# Substitutions in a minibinder for a DUF4142 protein

The starting design is a helical minibinder of 73 residues, modelled against a DUF4142 domain-containing protein from Methylobacteriaceae.

Target: MAVTRRWLSCSALALWFIGSSQSYADEAASRFIESAYASAVFQARISRITAAKDPRPGIKALAERVHDFRAAQLPELARIAEAIGVGVRDMLDLELRSIVENIEPLDYLALSRRYAEVEVQALSREIVAYENAARSEVQEIRDYAAATLGKLRDLNKAAQTELAAVMP

Starting design: MSFEEKDAILEALARLLKIVKKLFEKGDKETAKELAELGLELLEIAKDIPFSPPQQEQFDYLKDEFEKVLKKN

Predicted structure:
Amino acid sequence: MAVTRRWLSCSALALWFIGSSQSYADEAASRFIESAYASAVFQARISRITAAKDPRPGIKALAERVHDFRAAQLPELARIAEAIGVGVRDMLDLELRSIVENIEPLDYLALSRRYAEVEVQALSREIVAYENAARSEVQEIRDYAAATLGKLRDLNKAAQTELAAVMP
Amino acid sequence: MSFEEKDAILEALARLLKIVKKLFEKGDKETAKELAELGLELLEIAKDIPFSPPQQEQFDYLKDEFEKVLKKN
Repeated sequence: MAVTRRWLSCSALALWFIGSSQSYADEAASRFIESAYASAVFQARISRITAAKDPRPGIKALAERVHDFRAAQLPELARIAEAIGVGVRDMLDLELRSIVENIEPLDYLALSRRYAEVEVQALSREIVAYENAARSEVQEIRDYAAATLGKLRDLNKAAQTELAAVMP
Repeated sequence: MSFEEKDAILEALARLLKIVKKLFEKGDKETAKELAELGLELLEIAKDIPFSPPQQEQFDYLKDEFEKVLKKN
């Protein structure tokens, strides 16, 4: 009787500690995938708008490249989200929707400047998130983030080049 | 001439190209080709403007696009 209660107390403490550690890792992995998916949807939308109507060859090519990367990336992110039990949606939050709406009426130089500016900001934030995810305790998140970082860095360098090209 | 003034010239020609493409798509190919010829004439007038490298790339793109319109059936 007394031995059984001491045994249960130690087992409950060990299970609590293990469960708490996995809960933190699962939460961080969930936040990463939700954020990564939202960023990919956002960047795909602003890139589609820009590629469709910006006549500037450098900006148009950047927008096409970002859009094509995101179109290929989104199914992979959805697969990873399903594998870890996280729901993702194409619905953007209010902040991101407002940015898309503000870009939509722009054209020519104003569009080129705003798109390049927003894309550099989005890629810079995303790279930080992927760098953190490359150290995730969840192997699929870690491996995906590490495999993707080089592409994001190349896109950000291209976006910075195009931003510089459209500023005075 | 400022960057903005040079870009405004290219922007005006980009707007002309949009009109040309719309007319061609609607079947008014004769008018589209007349305006494409105007676009090339304006580019020739502007050819000696010292554009930045990305502006020169846009200049060359617009020239190529107007020339493509003139070659379409």

The binder's first helix lies along target loop residues Pro55, Arg56 and Tyr108 and helical residues Leu109, Arg113 and Val166. Its third helix meets the target's Arg56, Pro57 and Ala165. All structures and binding effects here are computed, not measured. Each candidate is compared with the template, the best design so far.

## Glutamate 11 to methionine

Binder Glu11 rests against target Tyr108 and hydrogen-bonds to the Leu109 backbone. With methionine here, is binding tightened or loosened?

Result: Seemingly neither, as predicted binding is about the same, and the template stays. The candidate's placement is uncertain, so contacts cannot explain this tolerance.

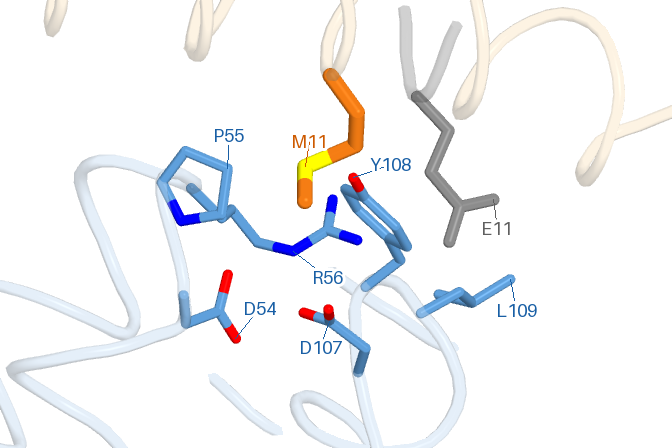
Glutamate 11 to methionine near Tyr108 and Leu109, with the old side chain gray, the new one orange and target residues blue. Dashes in these pictures mark polar contacts in a single prediction; the text goes by what most predictions agree on, which may be fewer bonds.

## Valine 20 to alanine

Binder Val20 has no steady target contact. Hypothetically, would alanine make binding worse or better?

Result: Worse, by prediction, with no reliable pose. The smaller side chain may weaken the binder's own packing.

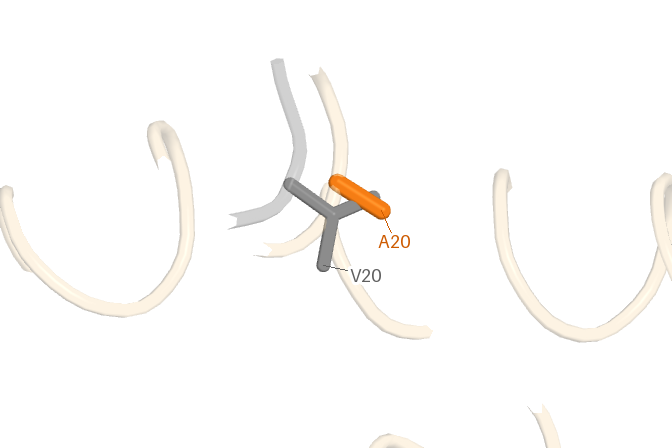
Valine 20 to alanine, with no target residue close enough to draw.

## Glutamine 58 to aspartate and tyrosine 61 to methionine

Both binder residues touch target Pro57, and Gln58 hydrogen-bonds to target Arg56. How does binding shift, if at all, with these substitutions?

Result: The prediction shifts downward, and the pose is unsettled. Pro57 may be less well covered, though neither substitution is tested alone.

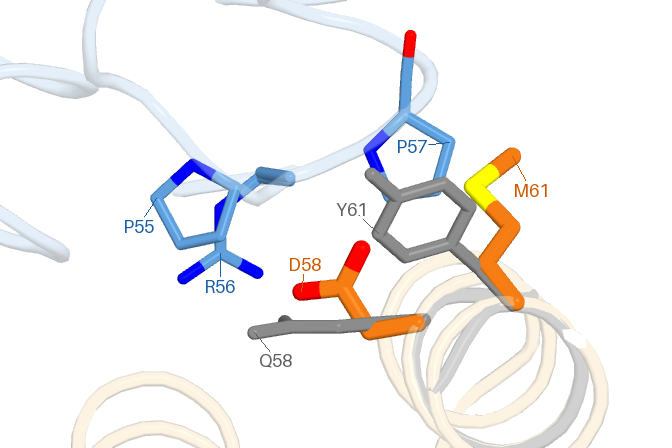
Glutamine 58 to aspartate and tyrosine 61 to methionine, overlaid on the template's pose near target Arg56 and Pro57.

## Phenylalanine 3 to leucine and glutamate 57 to asparagine

Binder Phe3 lies against target Leu109 and Val166, and binder Glu57 against target Pro57. Does this pair tighten or loosen binding?

Result: It loosens modelled binding and leaves the placement unclear. Leucine may fill the hydrophobic patch less fully, but asparagine could also be responsible.

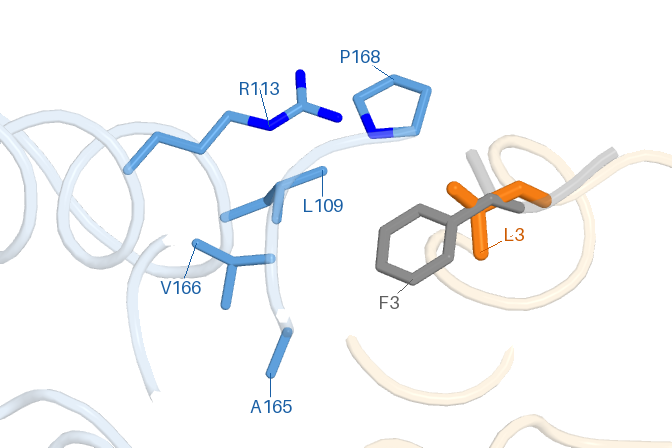
Phenylalanine 3 to leucine, overlaid on the template's pose near target Leu109 and Val166.

## Glutamate 4 to arginine and arginine 15 to serine

Binder Glu4 forms a salt bridge with target Arg113, while binder Arg15 leans on target Tyr108. Would these substitutions make binding worse or better?

Result: Worse, as computed, without a dependable pose. Repulsion from Arg113 and lost cover over Tyr108 are both plausible causes.

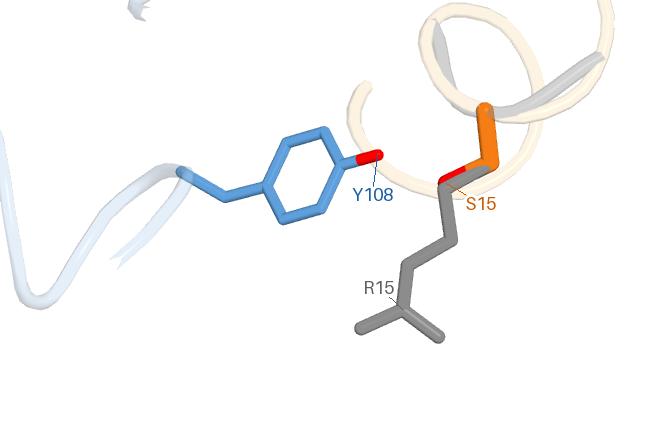
Arginine 15 to serine, overlaid on the template's pose beside target Tyr108.

## Arginine 15 to phenylalanine and glutamate 57 to serine

These binder residues touch target Tyr108 and Pro57, respectively. How does binding shift, if at all, when both change?

Result: Expected binding shifts downward, and no clear pose emerges. An aromatic ring could in principle suit Tyr108, but its effect cannot be separated from serine's.

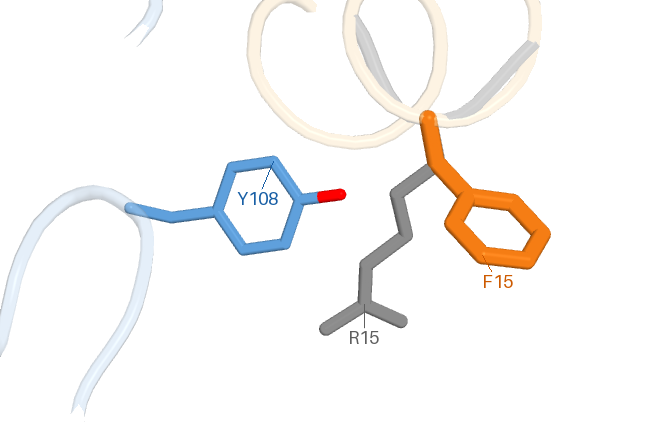
Arginine 15 to phenylalanine, overlaid on the template's pose beside target Tyr108.

## Proline 54 to alanine

Pro54, in the binder's third helix, sits against target Ala165. With alanine, is binding tightened or loosened?

Result: Tightened, by the look of the prediction, and this becomes the template. Ala54 only grazes Ala165, binder Asp7 leaves target Leu109, and binder Gln58 loses its hydrogen bond to target Arg56. These losses do not explain the gain; perhaps alanine suits the helix better.

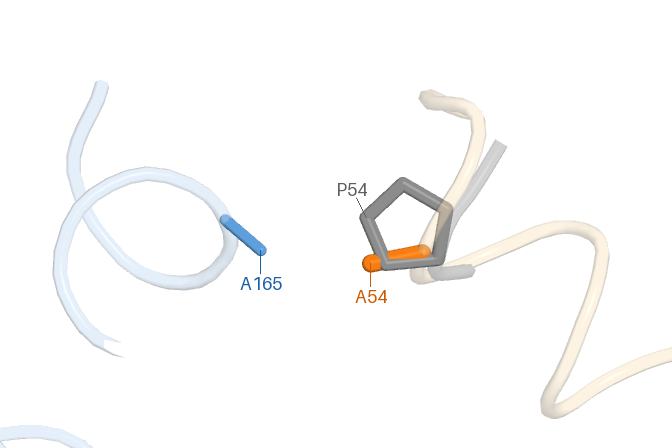
Proline 54 to alanine beside target Ala165.

## Aspartate 7 to tyrosine and glutamate 11 to tryptophan

Binder Asp7 forms a salt bridge with target Arg56, and binder Glu11 meets target Tyr108 and Leu109. Would two aromatic replacements make binding worse or better?

Result: Far worse, by prediction, with no trustworthy placement. Losing the charge pair, adding bulk, or both may be responsible.

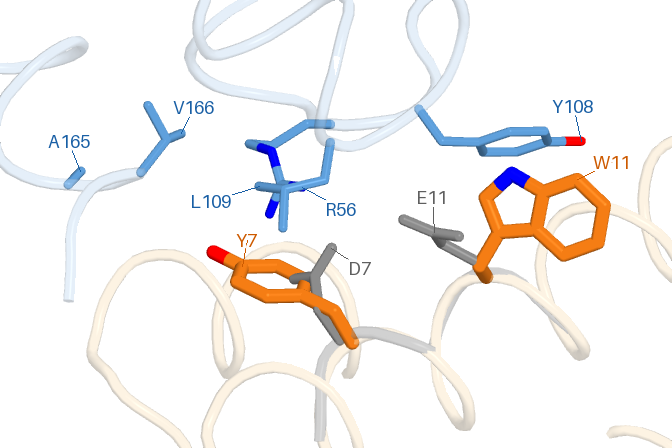
Aspartate 7 to tyrosine and glutamate 11 to tryptophan, overlaid on the template's pose near target Arg56, Tyr108 and Leu109.

## Glutamate 4 to phenylalanine

Binder Glu4 pairs with target Arg113. How does binding shift, if at all, with phenylalanine?

Result: Computed binding shifts sharply downward, and the pose is in doubt. The salt bridge probably matters, consistent with the earlier candidate carrying arginine here.

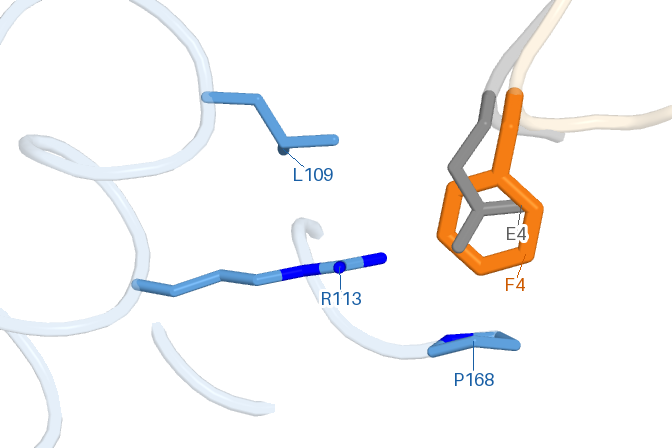
Glutamate 4 to phenylalanine, overlaid on the template's pose near target Leu109 and Arg113.

## Glutamate 11 to glutamine

Binder Glu11 contacts target Tyr108 and the Leu109 backbone. With its uncharged counterpart, is binding tightened or loosened?

Result: Greatly loosened in the model, with no settled pose. Charge alone is an incomplete explanation, since methionine is tolerated in the starting design.

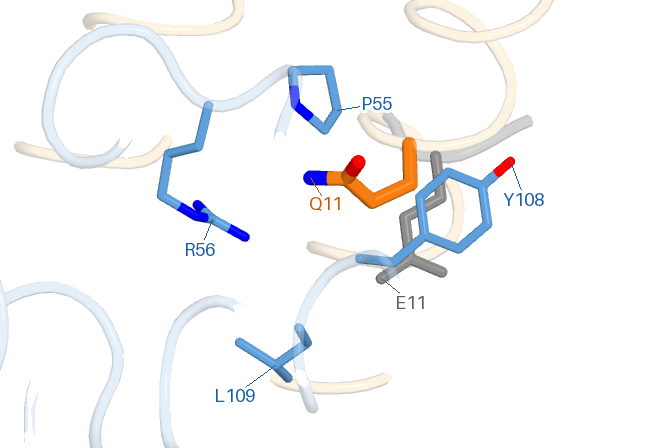
Glutamate 11 to glutamine near target Tyr108 and Leu109.

## Aspartate 7 to serine

Binder Asp7 pairs with target Arg56. Would a small, polar serine make binding worse or better?

Result: Much worse, as predicted binding goes, and the placement is uncertain. A hydroxyl probably cannot replace the carboxylate's attraction to arginine.

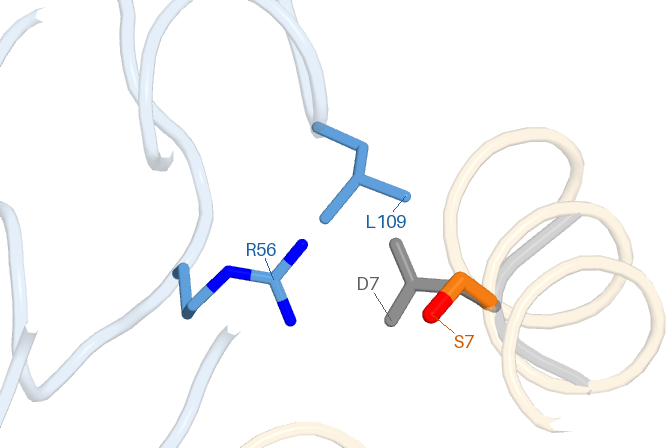
Aspartate 7 to serine, overlaid on the template's pose near target Arg56 and Leu109.

## Aspartate 7 to glutamine

How does binding shift, if at all, when a longer, neutral amide replaces the same binder acid facing target Arg56?

Result: The prediction shifts far downward, again without a reliable pose. Small, long and aromatic replacements all lack negative charge, suggesting that charge is what counts here.

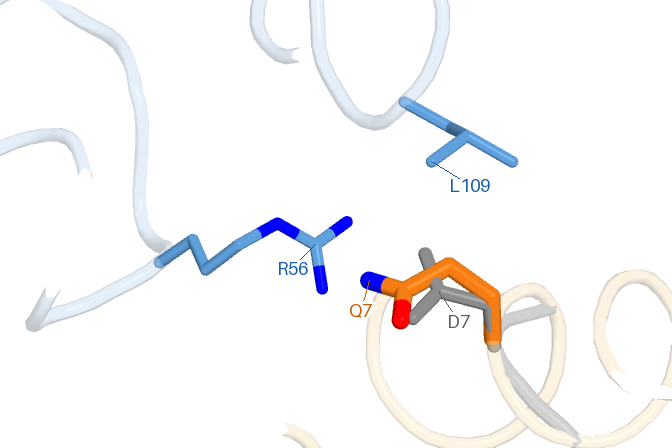
Aspartate 7 to glutamine, overlaid on the template's pose near target Arg56 and Leu109.

## Glutamine 58 to phenylalanine

In the template, binder Gln58 touches only target Pro57. With phenylalanine, is binding tightened or loosened?

Result: Greatly tightened, the model suggests, and this becomes the template. Phe58 spreads across target Pro55, Arg56 and Pro57, whose proline rings likely offer a good nonpolar surface for an aromatic side chain. Binder Phe3 also reaches target Pro168, and binder Asp7 regains target Leu109.

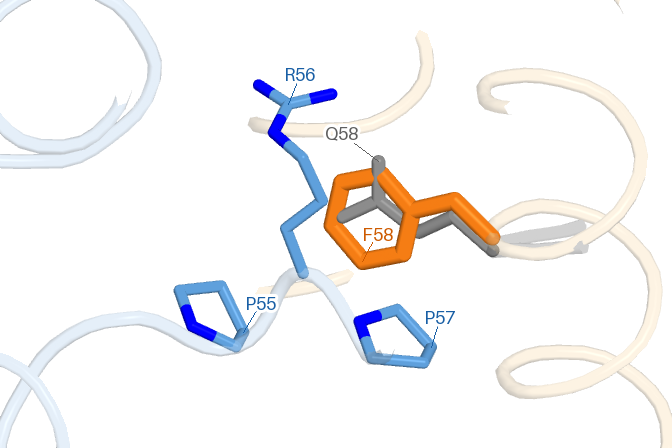
Glutamine 58 to phenylalanine beside target Pro55, Arg56 and Pro57.

## Arginine 15 to methionine

Binder Arg15 lies against target Tyr108. Hypothetically, would methionine make binding worse or better?

Result: Far worse, by computation, although Met15 still meets Tyr108. Contact alone does not explain this; arginine's charged, flat tip may supply something methionine lacks.

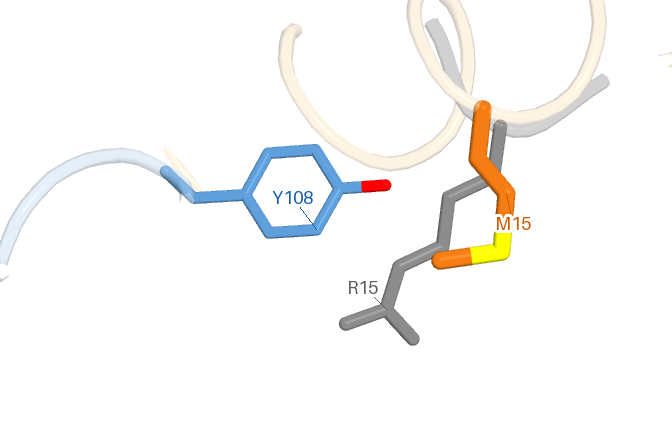
Arginine 15 to methionine beside target Tyr108.

## Arginine 15 to tryptophan and alanine 54 to proline

Binder Arg15 meets target Tyr108, while binder Ala54 skims target Ala165. How does binding shift, if at all, with this pair?

Result: Predicted binding shifts downward. Trp15 hardly reaches Tyr108, and Pro54 settles back against Ala165. Either could contribute, as proline is the less favored residue in the earlier comparison.

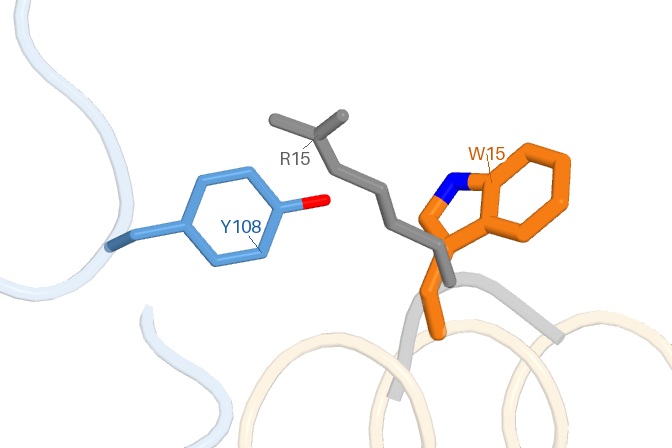
Arginine 15 to tryptophan beside target Tyr108.

## Glutamate 34 to lysine and tyrosine 61 to glutamine

Glu34, in the binder's second helix, has no lasting target contact, while binder Tyr61 rests on target Pro57. Do these substitutions tighten or loosen binding?

Result: They tighten modelled binding, and both are carried forward. Lys34 still has no steady contact, Gln61 keeps Pro57, and binder Glu11 loses its hydrogen bond to target Leu109. The contacts do not explain the gain, and neither substitution can take sole credit.

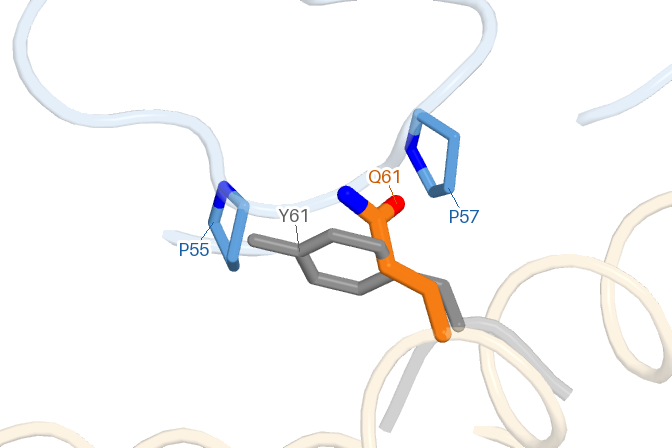
Tyrosine 61 to glutamine near target Pro55 and Pro57.

## Alanine 14 to glutamate

Binder Ala14 sits against target Pro55. Would glutamate make binding worse or better?

Result: Far worse in the prediction, with no convincing pose. A larger, charged side chain probably fits poorly against this loop.

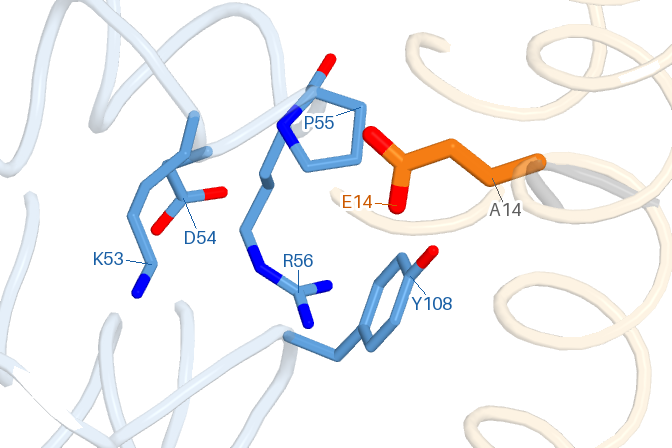
Alanine 14 to glutamate, overlaid on the template's pose near target Asp54, Pro55 and Tyr108.

## The final design and what the target favors

The best design carries proline 54 to alanine, glutamine 58 to phenylalanine, glutamate 34 to lysine and tyrosine 61 to glutamine. Its predicted binding is far better than the starting design's, and its interface is modelled with confidence.

Final design: MSFEEKDAILEALARLLKIVKKLFEKGDKETAKKLAELGLELLEIAKDIPFSPAQQEFFDQLKDEFEKVLKKN

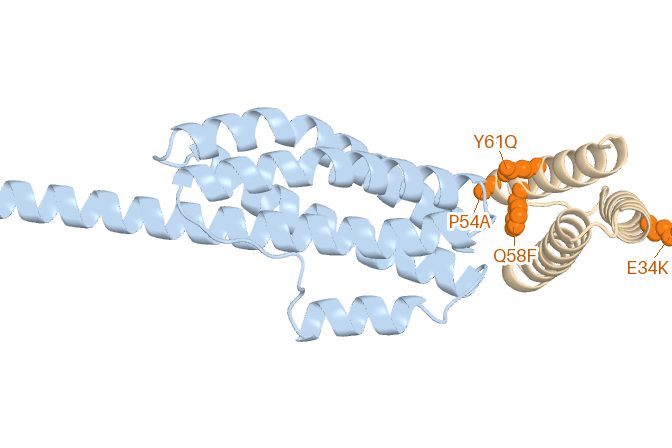
The final complex, with the target pale blue, the binder pale orange and side chains that differ from the start as orange spheres.

On the binder's first helix, the predictions favor acids at positions 4 and 7, facing target Arg113 and Arg56, and a small residue at 14 against target Pro55. They also favor keeping Glu11 and Arg15 beside target Tyr108. Binder Phe3, never changed alone, covers target Leu109, Val166, Met167 and Pro168.

On the third helix, they favor alanine over proline at 54 and, most strongly, an aromatic phenylalanine at 58 across target Pro55 through Pro57, with binder Glu57 and Gln61 also touching Pro57. They argue against removing the acids at 4 and 7, putting glutamine at 11 or glutamate at 14, trading Arg15 for a hydrophobic residue, or trimming binder Val20 to alanine.